# Tuning a nanobody against PilT, variant by variant

The target is the twitching motility protein PilT from Clostridia, or possibly one domain of it.

Target sequence: MVKLISGKMGSGKTKRIIQLANEAMEKSAGHVVFIDDDKRHMYDLKHDLRFISMADYPVTSISEFLGFVCGVISNDYDIEHIFIDGLCKVMDCKVTQTPEFVSKLEEISKRYDISFIATISCDELPSELDGYLI

Starting nanobody, numbered sequentially rather than by an antibody scheme: QVQLVESGGGLVQAGGSLRLSCAASGYTSSIDLYGWYRQAPGKERELVAGIDTSNGKTYYADSVKGRFTISRDNAKNTVYLQMNSLKPEDTAVYYCAALQARGSISRYWGQGTQVTVSS

Co-folded model of the target and the binder:
């Protein structure tokens, strides 16, 4: 499944996705991955959670980020959950471009049985994405 | 493996200053973040200050902002916590921590150094 947390910058999305990631670490038999654009949130994440800072990699487009995610999945067949904090920031894209990417995440989620949760900072979410909101 | 050794703790009067040092040795090139935590009796260990090894960004708990300064000497593999305007509520064991995320998040801890602030 794919789920989204949307809202304006500072609305508590990051605290919420960190809490969900830490809860997933307590409950999951498989691996949990957390993707963010900087390392600051490592202090708040549980031991043994897999953390990826996109600032460490030259990824600057939707297609590059999709390839990166597929690379992560291909290297670890035990992944159950992938959390993405700041979806537009890690992809360097506009919010209007996110529906196409979310459609691709749905395909990956079904194929590999992986749960995706991502945050999107925006004033107004594209209406195609309303069904993913939590 | 990373080893962390703290020093510089002690007894100080309120309003005074201390400088804590944390000497890091071992495989330190892979460390992403250093931090100072503290633990008062009966309380949870809490992050006080942090520093990112790649860009030098610093982070502070609200309770110490403006009074404490974290810094790093790359040549000596040493992290410092300058603590000014100390208050009795700053009394705690202070721990140096190193965090890395190659694969999974790992934390390494020092032995801790006692800071006691008398009123």
């Amino acid at each position: 499944m794919v789920k989204l947390i949307s809202g304006k910058m500072g609305s508590g999305k990051t605290k919420r996705i960190i809490q969900l990631a830490n809860e997933a670490m307590e409950k999951s038999a498989g691996h949990v991955v957390f993707i963010d654009d900087d390392k600051r949130h490592m202090y708040d994440l549980k031991h043994d959670l897999r953390f990826i800072s996109m600032a460490d990699y030259p990824v600057t487009s939707i297609s590059e980020f999709l390839g990166f995610v597929c690379g992560v999945i291909s290297n670890d067949y035990d992944i159950e959950h992938i959390f993405i904090d700041g979806l537009c920031k890690v992809m360097d894209c506009k919010v209007t471009q996110t529906p196409e990417f979310v459609s691709k995440l749905e395909e990956i989620s079904k194929r590999y049985d992986i749960s995706f949760i991502a945050t999107i900072s925006c004033d107004e979410l594209p209406s195609e994405l309303d069904g993913y909101l939590i | 493996q990373v080893q962390l050794v703290e020093s510089g703790g002690g007894l100080v009067q309120a309003g005074g200053s201390l400088r804590l040092s944390c000497a890091a040795s071992g495989y330190t090139s892979s460390i992403d973040l250093y931090g100072w935590y503290r633990q008062a009796p009966g309380k949870e260990r809490e992050l006080v200050a942090g520093i990112d090894t790649s860009n030098g960004k610093t982070y502070y708990a609200d309770s110490v902002k403006g009074r404490f300064t974290i810094s790093r000497d790359n040549a000596k593999n040493t992290v410092y916590l300058q603590m000014n305007s100390l208050k009795p509520e700053d009394t705690a064991v202070y721990y140096c921590a190193a965090l890395q995320a190659r694969g999974s998040i790992s934390r390494y801890w020092g032995q801790g150094t006692q800071v006691t602030v008398s009123s």

All structures and binding effects here come from computational prediction, not laboratory measurement.

## 1. Arginine in place of Gly103

In the binder's CDR3 loop, Gly103 only grazes the target's Arg50 and Phe51. Does an arginine variant still hold onto the target as well as before?

Prediction: Yes, about as well. Arginine merely brushes Arg50, and binder Ser104 loses its hydrogen bond to the backbone of target Asp48. The starting design remains the parent sequence, the best so far and the basis for the next variant.

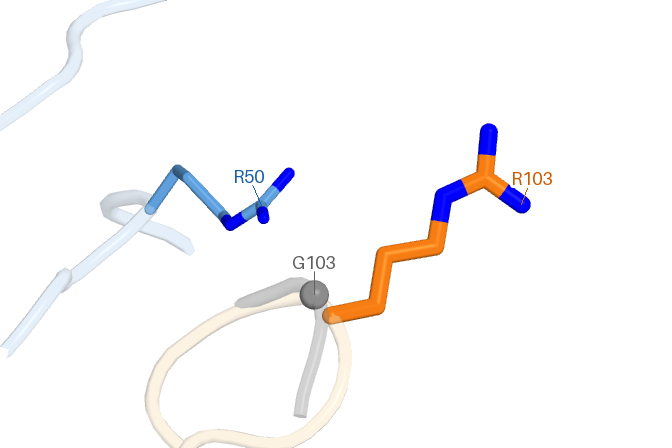
Arginine in place of Gly103 near target Arg50, with the old residue gray, the new one orange and the target blue. Only one of the repeated predictions is pictured each time, with dashes for its possible hydrogen bonds; the description keeps to bonds found in a majority of the models.

## 2. Leucine in place of Ala101, glycine in place of Ser104

Ala101 rests against the target's Met42 and Phe51, while Ser104 touches its Asp48 and hydrogen-bonds to that residue's backbone. Do these two CDR3 mutations improve complementarity?

Prediction: Yes, binding improves, and both enter the parent sequence. Leu101 keeps alanine's partners, Gly104 skims target residues 48 to 50, and binder Ile105 stops packing against target Leu49. Leucine may cover more hydrophobic surface and glycine may relax the loop, but this variant cannot separate their effects.

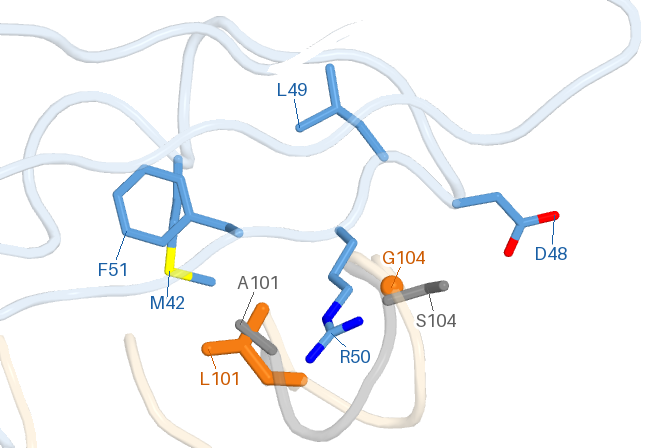
Leucine in place of Ala101 and glycine in place of Ser104, with target Met42 and Asp48 through Phe51.

## 3. Glutamate in place of Tyr59, lysine in place of Gly104

Tyr59 in CDR2 lies against the target's Arg40 and Tyr43, and Gly104 sits lightly by its strand. Does this variant retain less affinity than the parent sequence?

Prediction: Yes, far less. Glu59 forms a salt bridge with Arg40 and Lys104 meets target Asp48, but the tyrosine's packing disappears. Binder Tyr37 also loses its packing against Tyr43, and Ile105 loses hydrogen bonds to target His47 and Asp48. Either mutation could be responsible.

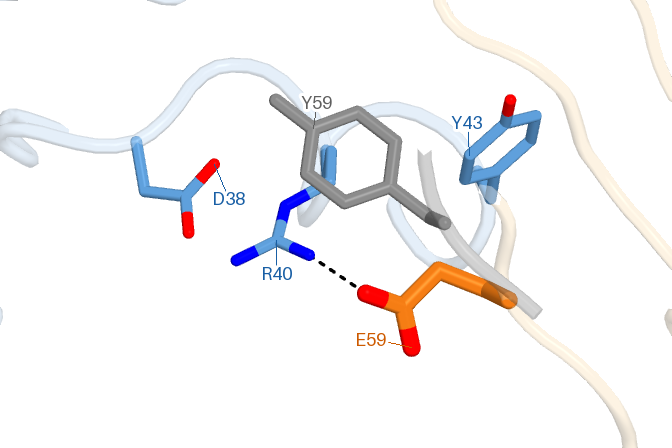
Glutamate in place of Tyr59, with target Asp38, Arg40 and Tyr43.

## 4. Tryptophan in place of Ser54

Ser54 in CDR2 just reaches the target's Lys39. What's the likely effect of tryptophan here?

Prediction: Likely no real change, and the mutation is not kept. The ring finds no lasting partner on the target, suggesting that it lies outside the interface, although binder Asp52 gains a salt bridge to Lys39.

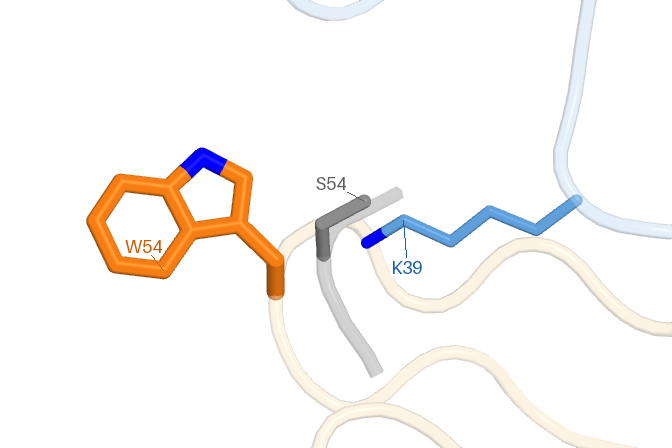
Tryptophan in place of Ser54, with target Lys39.

## 5. Phenylalanine in place of Leu33

Leu33 in CDR1 nestles among the target's Lys39, Met42 and Tyr43. Does a phenylalanine variant bind more tightly than the parent sequence?

Prediction: No, far less tightly. No reliable bound arrangement emerges, so there are no new contacts to inspect. The rigid ring may be too bulky for leucine's space.

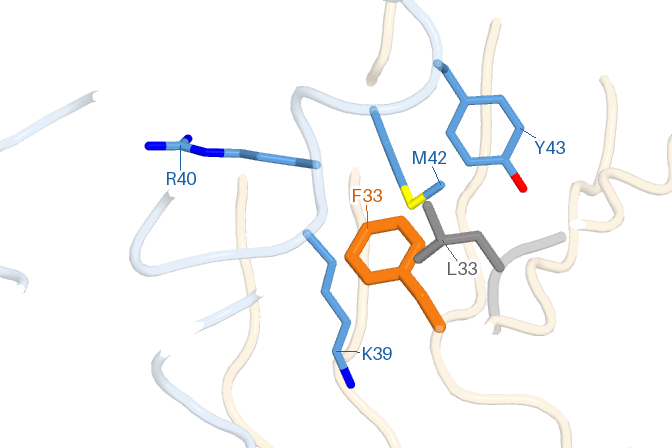
Phenylalanine in place of Leu33, with target Lys39, Arg40, Met42 and Tyr43.

## 6. Serine in place of Tyr34, aspartate in place of Gly35

In CDR1, the backbone of Tyr34 hydrogen-bonds to target Tyr43, which Gly35 lightly touches. Does the double variant hold on as well as before?

Prediction: No, it holds on much less well, and its placement is uncertain. Aspartate might crowd Tyr43, or losing the binder's tyrosine might unsettle the loop.

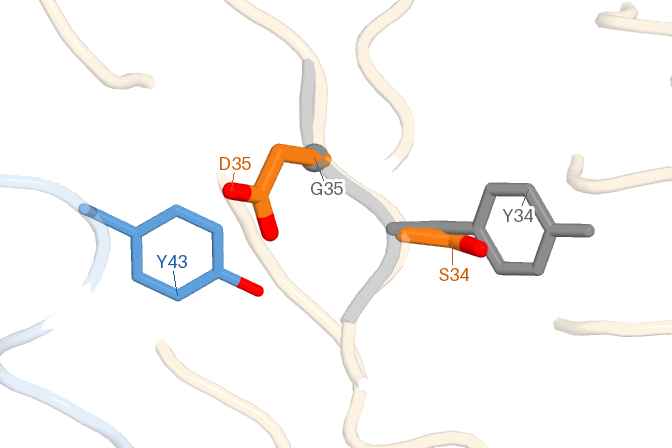
Serine in place of Tyr34 and aspartate in place of Gly35, overlaid on the earlier design's pose beside target Tyr43.

## 7. Phenylalanine in place of Leu99

Leu99 in CDR3 presses against the target's Met42 and Tyr43. Does phenylalanine improve the fit?

Prediction: No, binding worsens. The ring keeps both partners, but binder Arg107 loses its hydrogen bond to the Met42 backbone. The extra bulk may nudge neighbouring groups out of position.

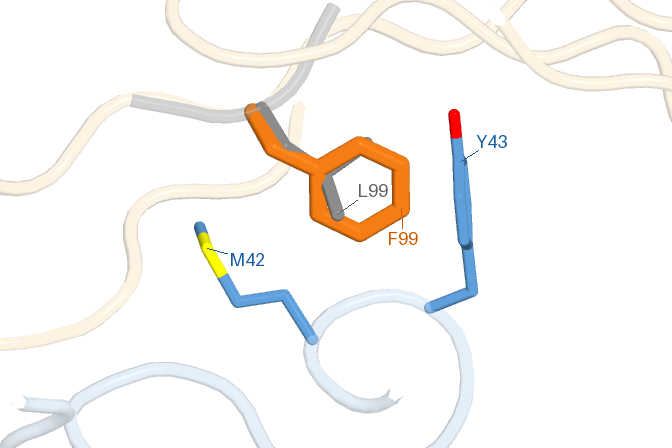
Phenylalanine in place of Leu99, with target Met42 and Tyr43.

## 8. Threonine in place of Ser106

Ser106 in CDR3 makes only glancing contact with target His47. Does a threonine variant retain less affinity than the parent sequence?

Prediction: No, it gains affinity, and Thr106 is carried forward. It now packs against His47, probably helped by its added methyl group. Threonine's branching near the backbone also favors an extended chain, which may suit this stretch.

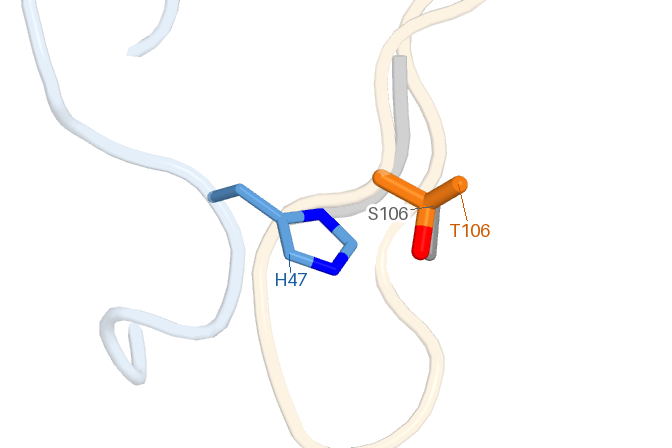
Threonine in place of Ser106, with target His47.

## 9. Leucine in place of Thr106

Thr106 leans on target His47. What's the likely effect of the longer leucine?

Prediction: Likely a loss in binding. Leucine makes no consistent target contact. Binder Ile105 trades its hydrogen bonds to target His47, Asp48 and Leu49 for a backbone pairing with His47, while binder Asp32 gains contact with target Lys39. Shape seems to matter more here than hydrophobicity.

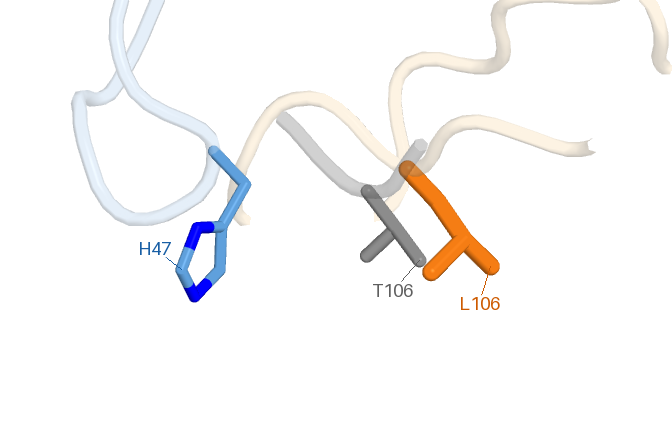
Leucine in place of Thr106, with target His47.

## 10. Phenylalanine in place of Arg107

Arg107 in CDR3 hydrogen-bonds to the target backbone at Met42, Tyr43 and Leu45, around a helix end. Does a phenylalanine variant bind more tightly?

Prediction: No, about as tightly, so arginine stays. Phe107 packs against target His47 and bonds to it through its own backbone, which may offset the lost arginine contacts.

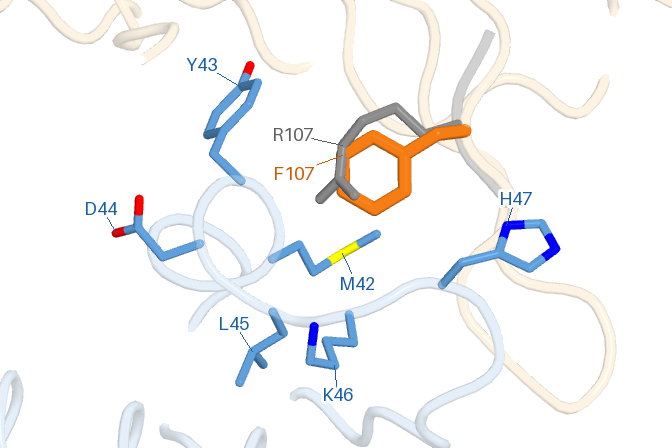
Phenylalanine in place of Arg107, with target Met42 through His47.

## 11. Arginine in place of Gly103, beside Gly104

In the current parent sequence, Gly103 only brushes target Arg50. Does an arginine variant hold on as well in this setting?

Prediction: No, it holds on far less well. Arginine skims target Leu49 and Arg50, binder Ile105 loses its backbone pairing with Asp48 and Leu49, and Thr106 comes off target His47. The same mutation is neutral in variant 1, so the remodelled loop may depend more on glycine's flexibility.

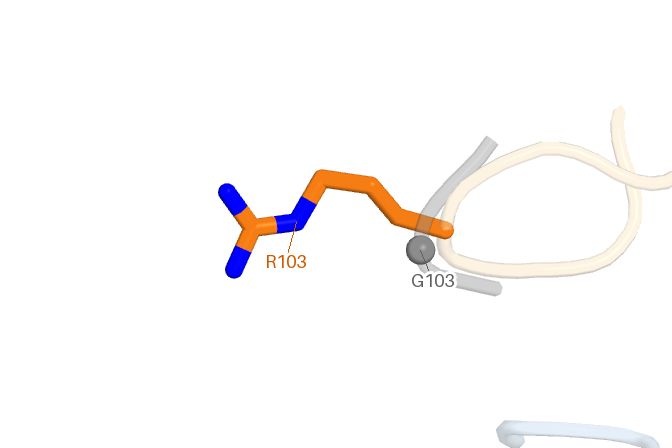
Arginine in place of Gly103, with no target residue close enough to draw.

## 12. Tryptophan in place of Ile105

Ile105 tucks against the target's Met42, Leu45 and Phe51, while its backbone bonds to His47, Asp48 and Leu49. Does tryptophan improve complementarity?

Prediction: No, binding worsens sharply. Tryptophan lies against Met42, His47 and Asp48 without those hydrogen bonds, and binder Thr106 loses its His47 contact. The ring is probably too large for the hydrophobic patch and displaces the backbone.

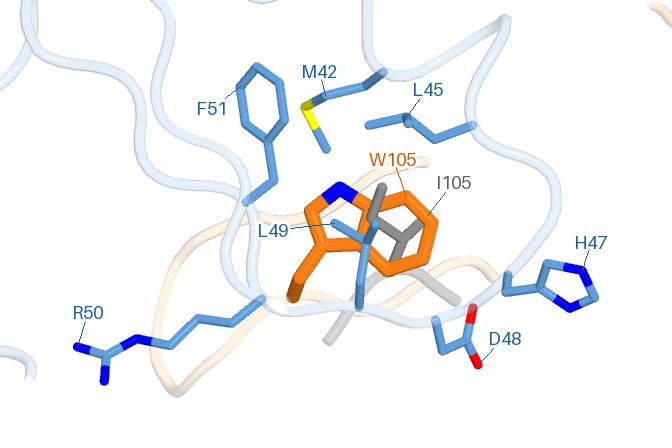
Tryptophan in place of Ile105, with target Met42, Leu45 and His47 through Phe51.

## 13. Lysine in place of Asp52, isoleucine in place of Leu99

Asp52 in CDR2 grazes target Lys39, and Leu99 contacts target Met42 and Tyr43. Does this variant retain less affinity than the parent sequence?

Prediction: Yes, far less, with no dependable binding position. Lys52 may repel Lys39, or isoleucine's different branching may fit poorly. Neither mutation is tested alone.

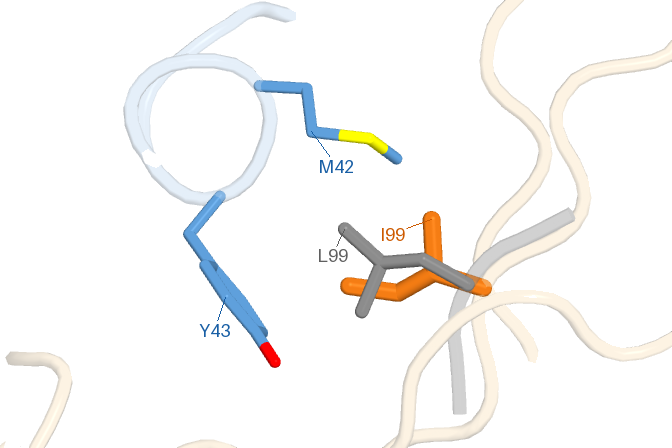
Isoleucine in place of Leu99, with target Met42 and Tyr43.

## 14. Leucine in place of Gly103

Gly103 has only a faint contact with target Arg50. What's the likely effect of leucine?

Prediction: Likely a loss in binding. Leucine touches Arg50 just as faintly, so the contacts do not explain the result.

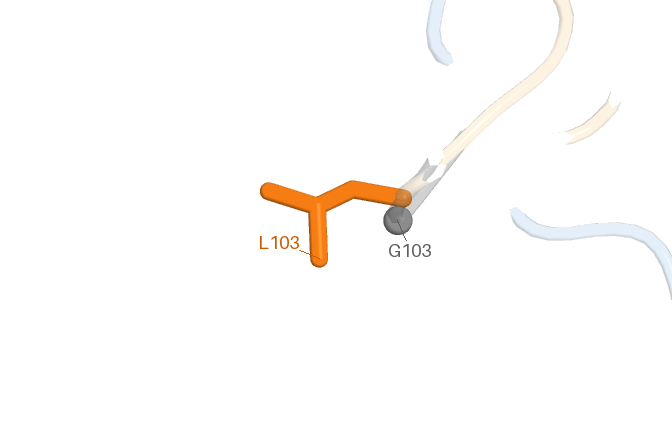
Leucine in place of Gly103, with no target residue near enough to show.

## 15. Phenylalanine in place of Leu33, asparagine in place of Leu99

Both leucines sit against the target's Met42 and Tyr43, and Leu33 also reaches its Lys39. Does the double variant bind more tightly?

Prediction: No, far less tightly, and the binder cannot be placed with confidence. Phe33 alone does the same in variant 5, so asparagine's share is unknown.

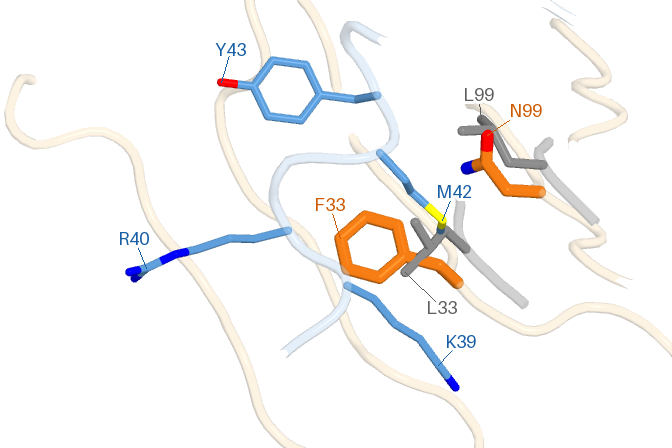
Phenylalanine in place of Leu33 and asparagine in place of Leu99, with target Lys39, Arg40, Met42 and Tyr43.

## 16. Asparagine in place of Leu101

Leu101 rests on the target's Met42 and Phe51. Does an asparagine variant still hold on as well as before?

Prediction: Yes, and even better, so Asn101 joins the parent sequence. It keeps both contacts and adds a hydrogen bond to the Phe51 backbone, while binder Asp52 gains a salt bridge to target Lys39. The amide probably helps by satisfying an exposed backbone group on the target's strand.

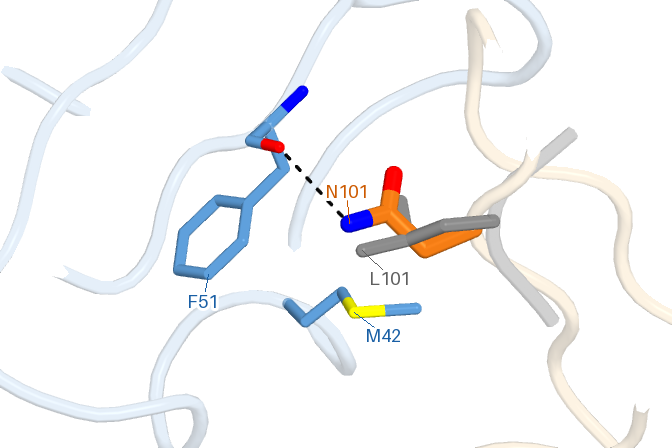
Asparagine in place of Leu101, with target Met42 and Phe51.

## 17. Serine in place of Gly104

Gly104 skims the target's Asp48, Leu49 and Arg50. Does restoring serine improve the fit?

Prediction: No, binding worsens. Serine packs against Asp48 and Arg50, but the backbone hydrogen bond to target His47 shifts from binder Ile105 to Arg107, and binder Lys57 loses its salt bridge to target Asp38. Glycine may let the loop seat better.

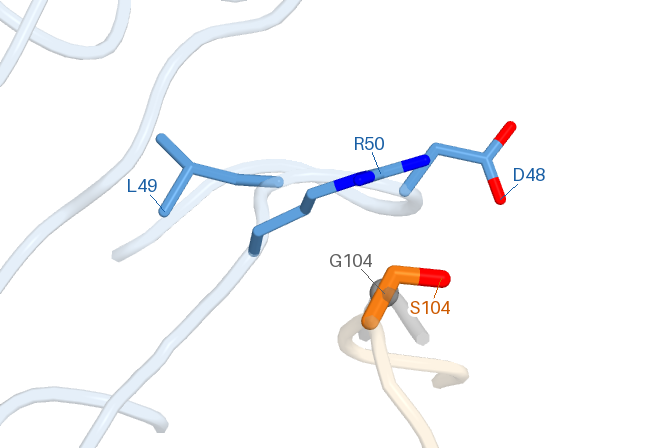
Serine in place of Gly104, with target Asp48, Leu49 and Arg50.

## What PilT wants from a binder

The best design is variant 16, which carries Asn101, Gly104 and Thr106. It is predicted to bind far better than the start, with a confidently modelled interface.

Final sequence: QVQLVESGGGLVQAGGSLRLSCAASGYTSSIDLYGWYRQAPGKERELVAGIDTSNGKTYYADSVKGRFTISRDNAKNTVYLQMNSLKPEDTAVYYCAALQNRGGITRYWGQGTQVTVSS

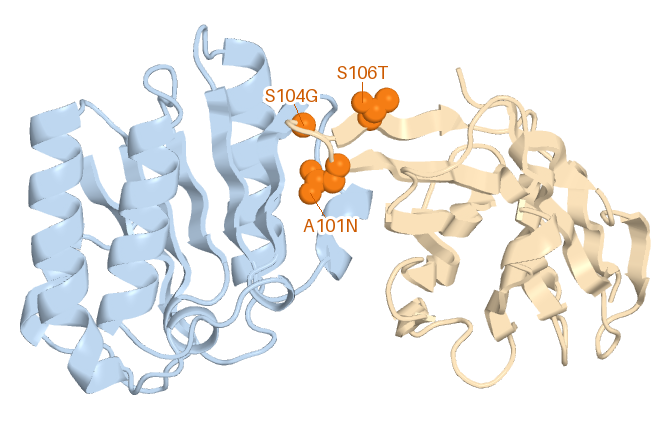
The final complex, with the target pale blue, the binder pale orange and side chains that differ from the start as orange spheres.

The predictions favor moderately sized hydrophobic side chains around the target's Met42 and Tyr43: leucines at binder positions 33 and 99, and isoleucine at 105, which also reaches target Leu45 and Phe51. Binder Tyr37, Leu47 and Tyr59 surround Tyr43, and the backbones of binder Tyr34 and Ile51 hydrogen-bond to it. Nearby, binder Asp52 and Lys57 pair with the opposite charges of target Lys39 and Asp38.

Along the target's strand, they favor a CDR3 that keeps Ile105's backbone paired with Asp48 and Leu49. That loop does best with a hydrogen-bonding asparagine at 101, glycines at 103 and 104, and a compact threonine at 106. Position 107 accepts arginine or phenylalanine, and position 54 in CDR2 tolerates tryptophan.

The predictions argue against aromatic bulk at 33, 99 and 105, leucine at 106, and replacing either glycine in the remodelled loop. Even positions that hardly contact the target can matter, and a mutation tolerated in one parent sequence can be costly in another.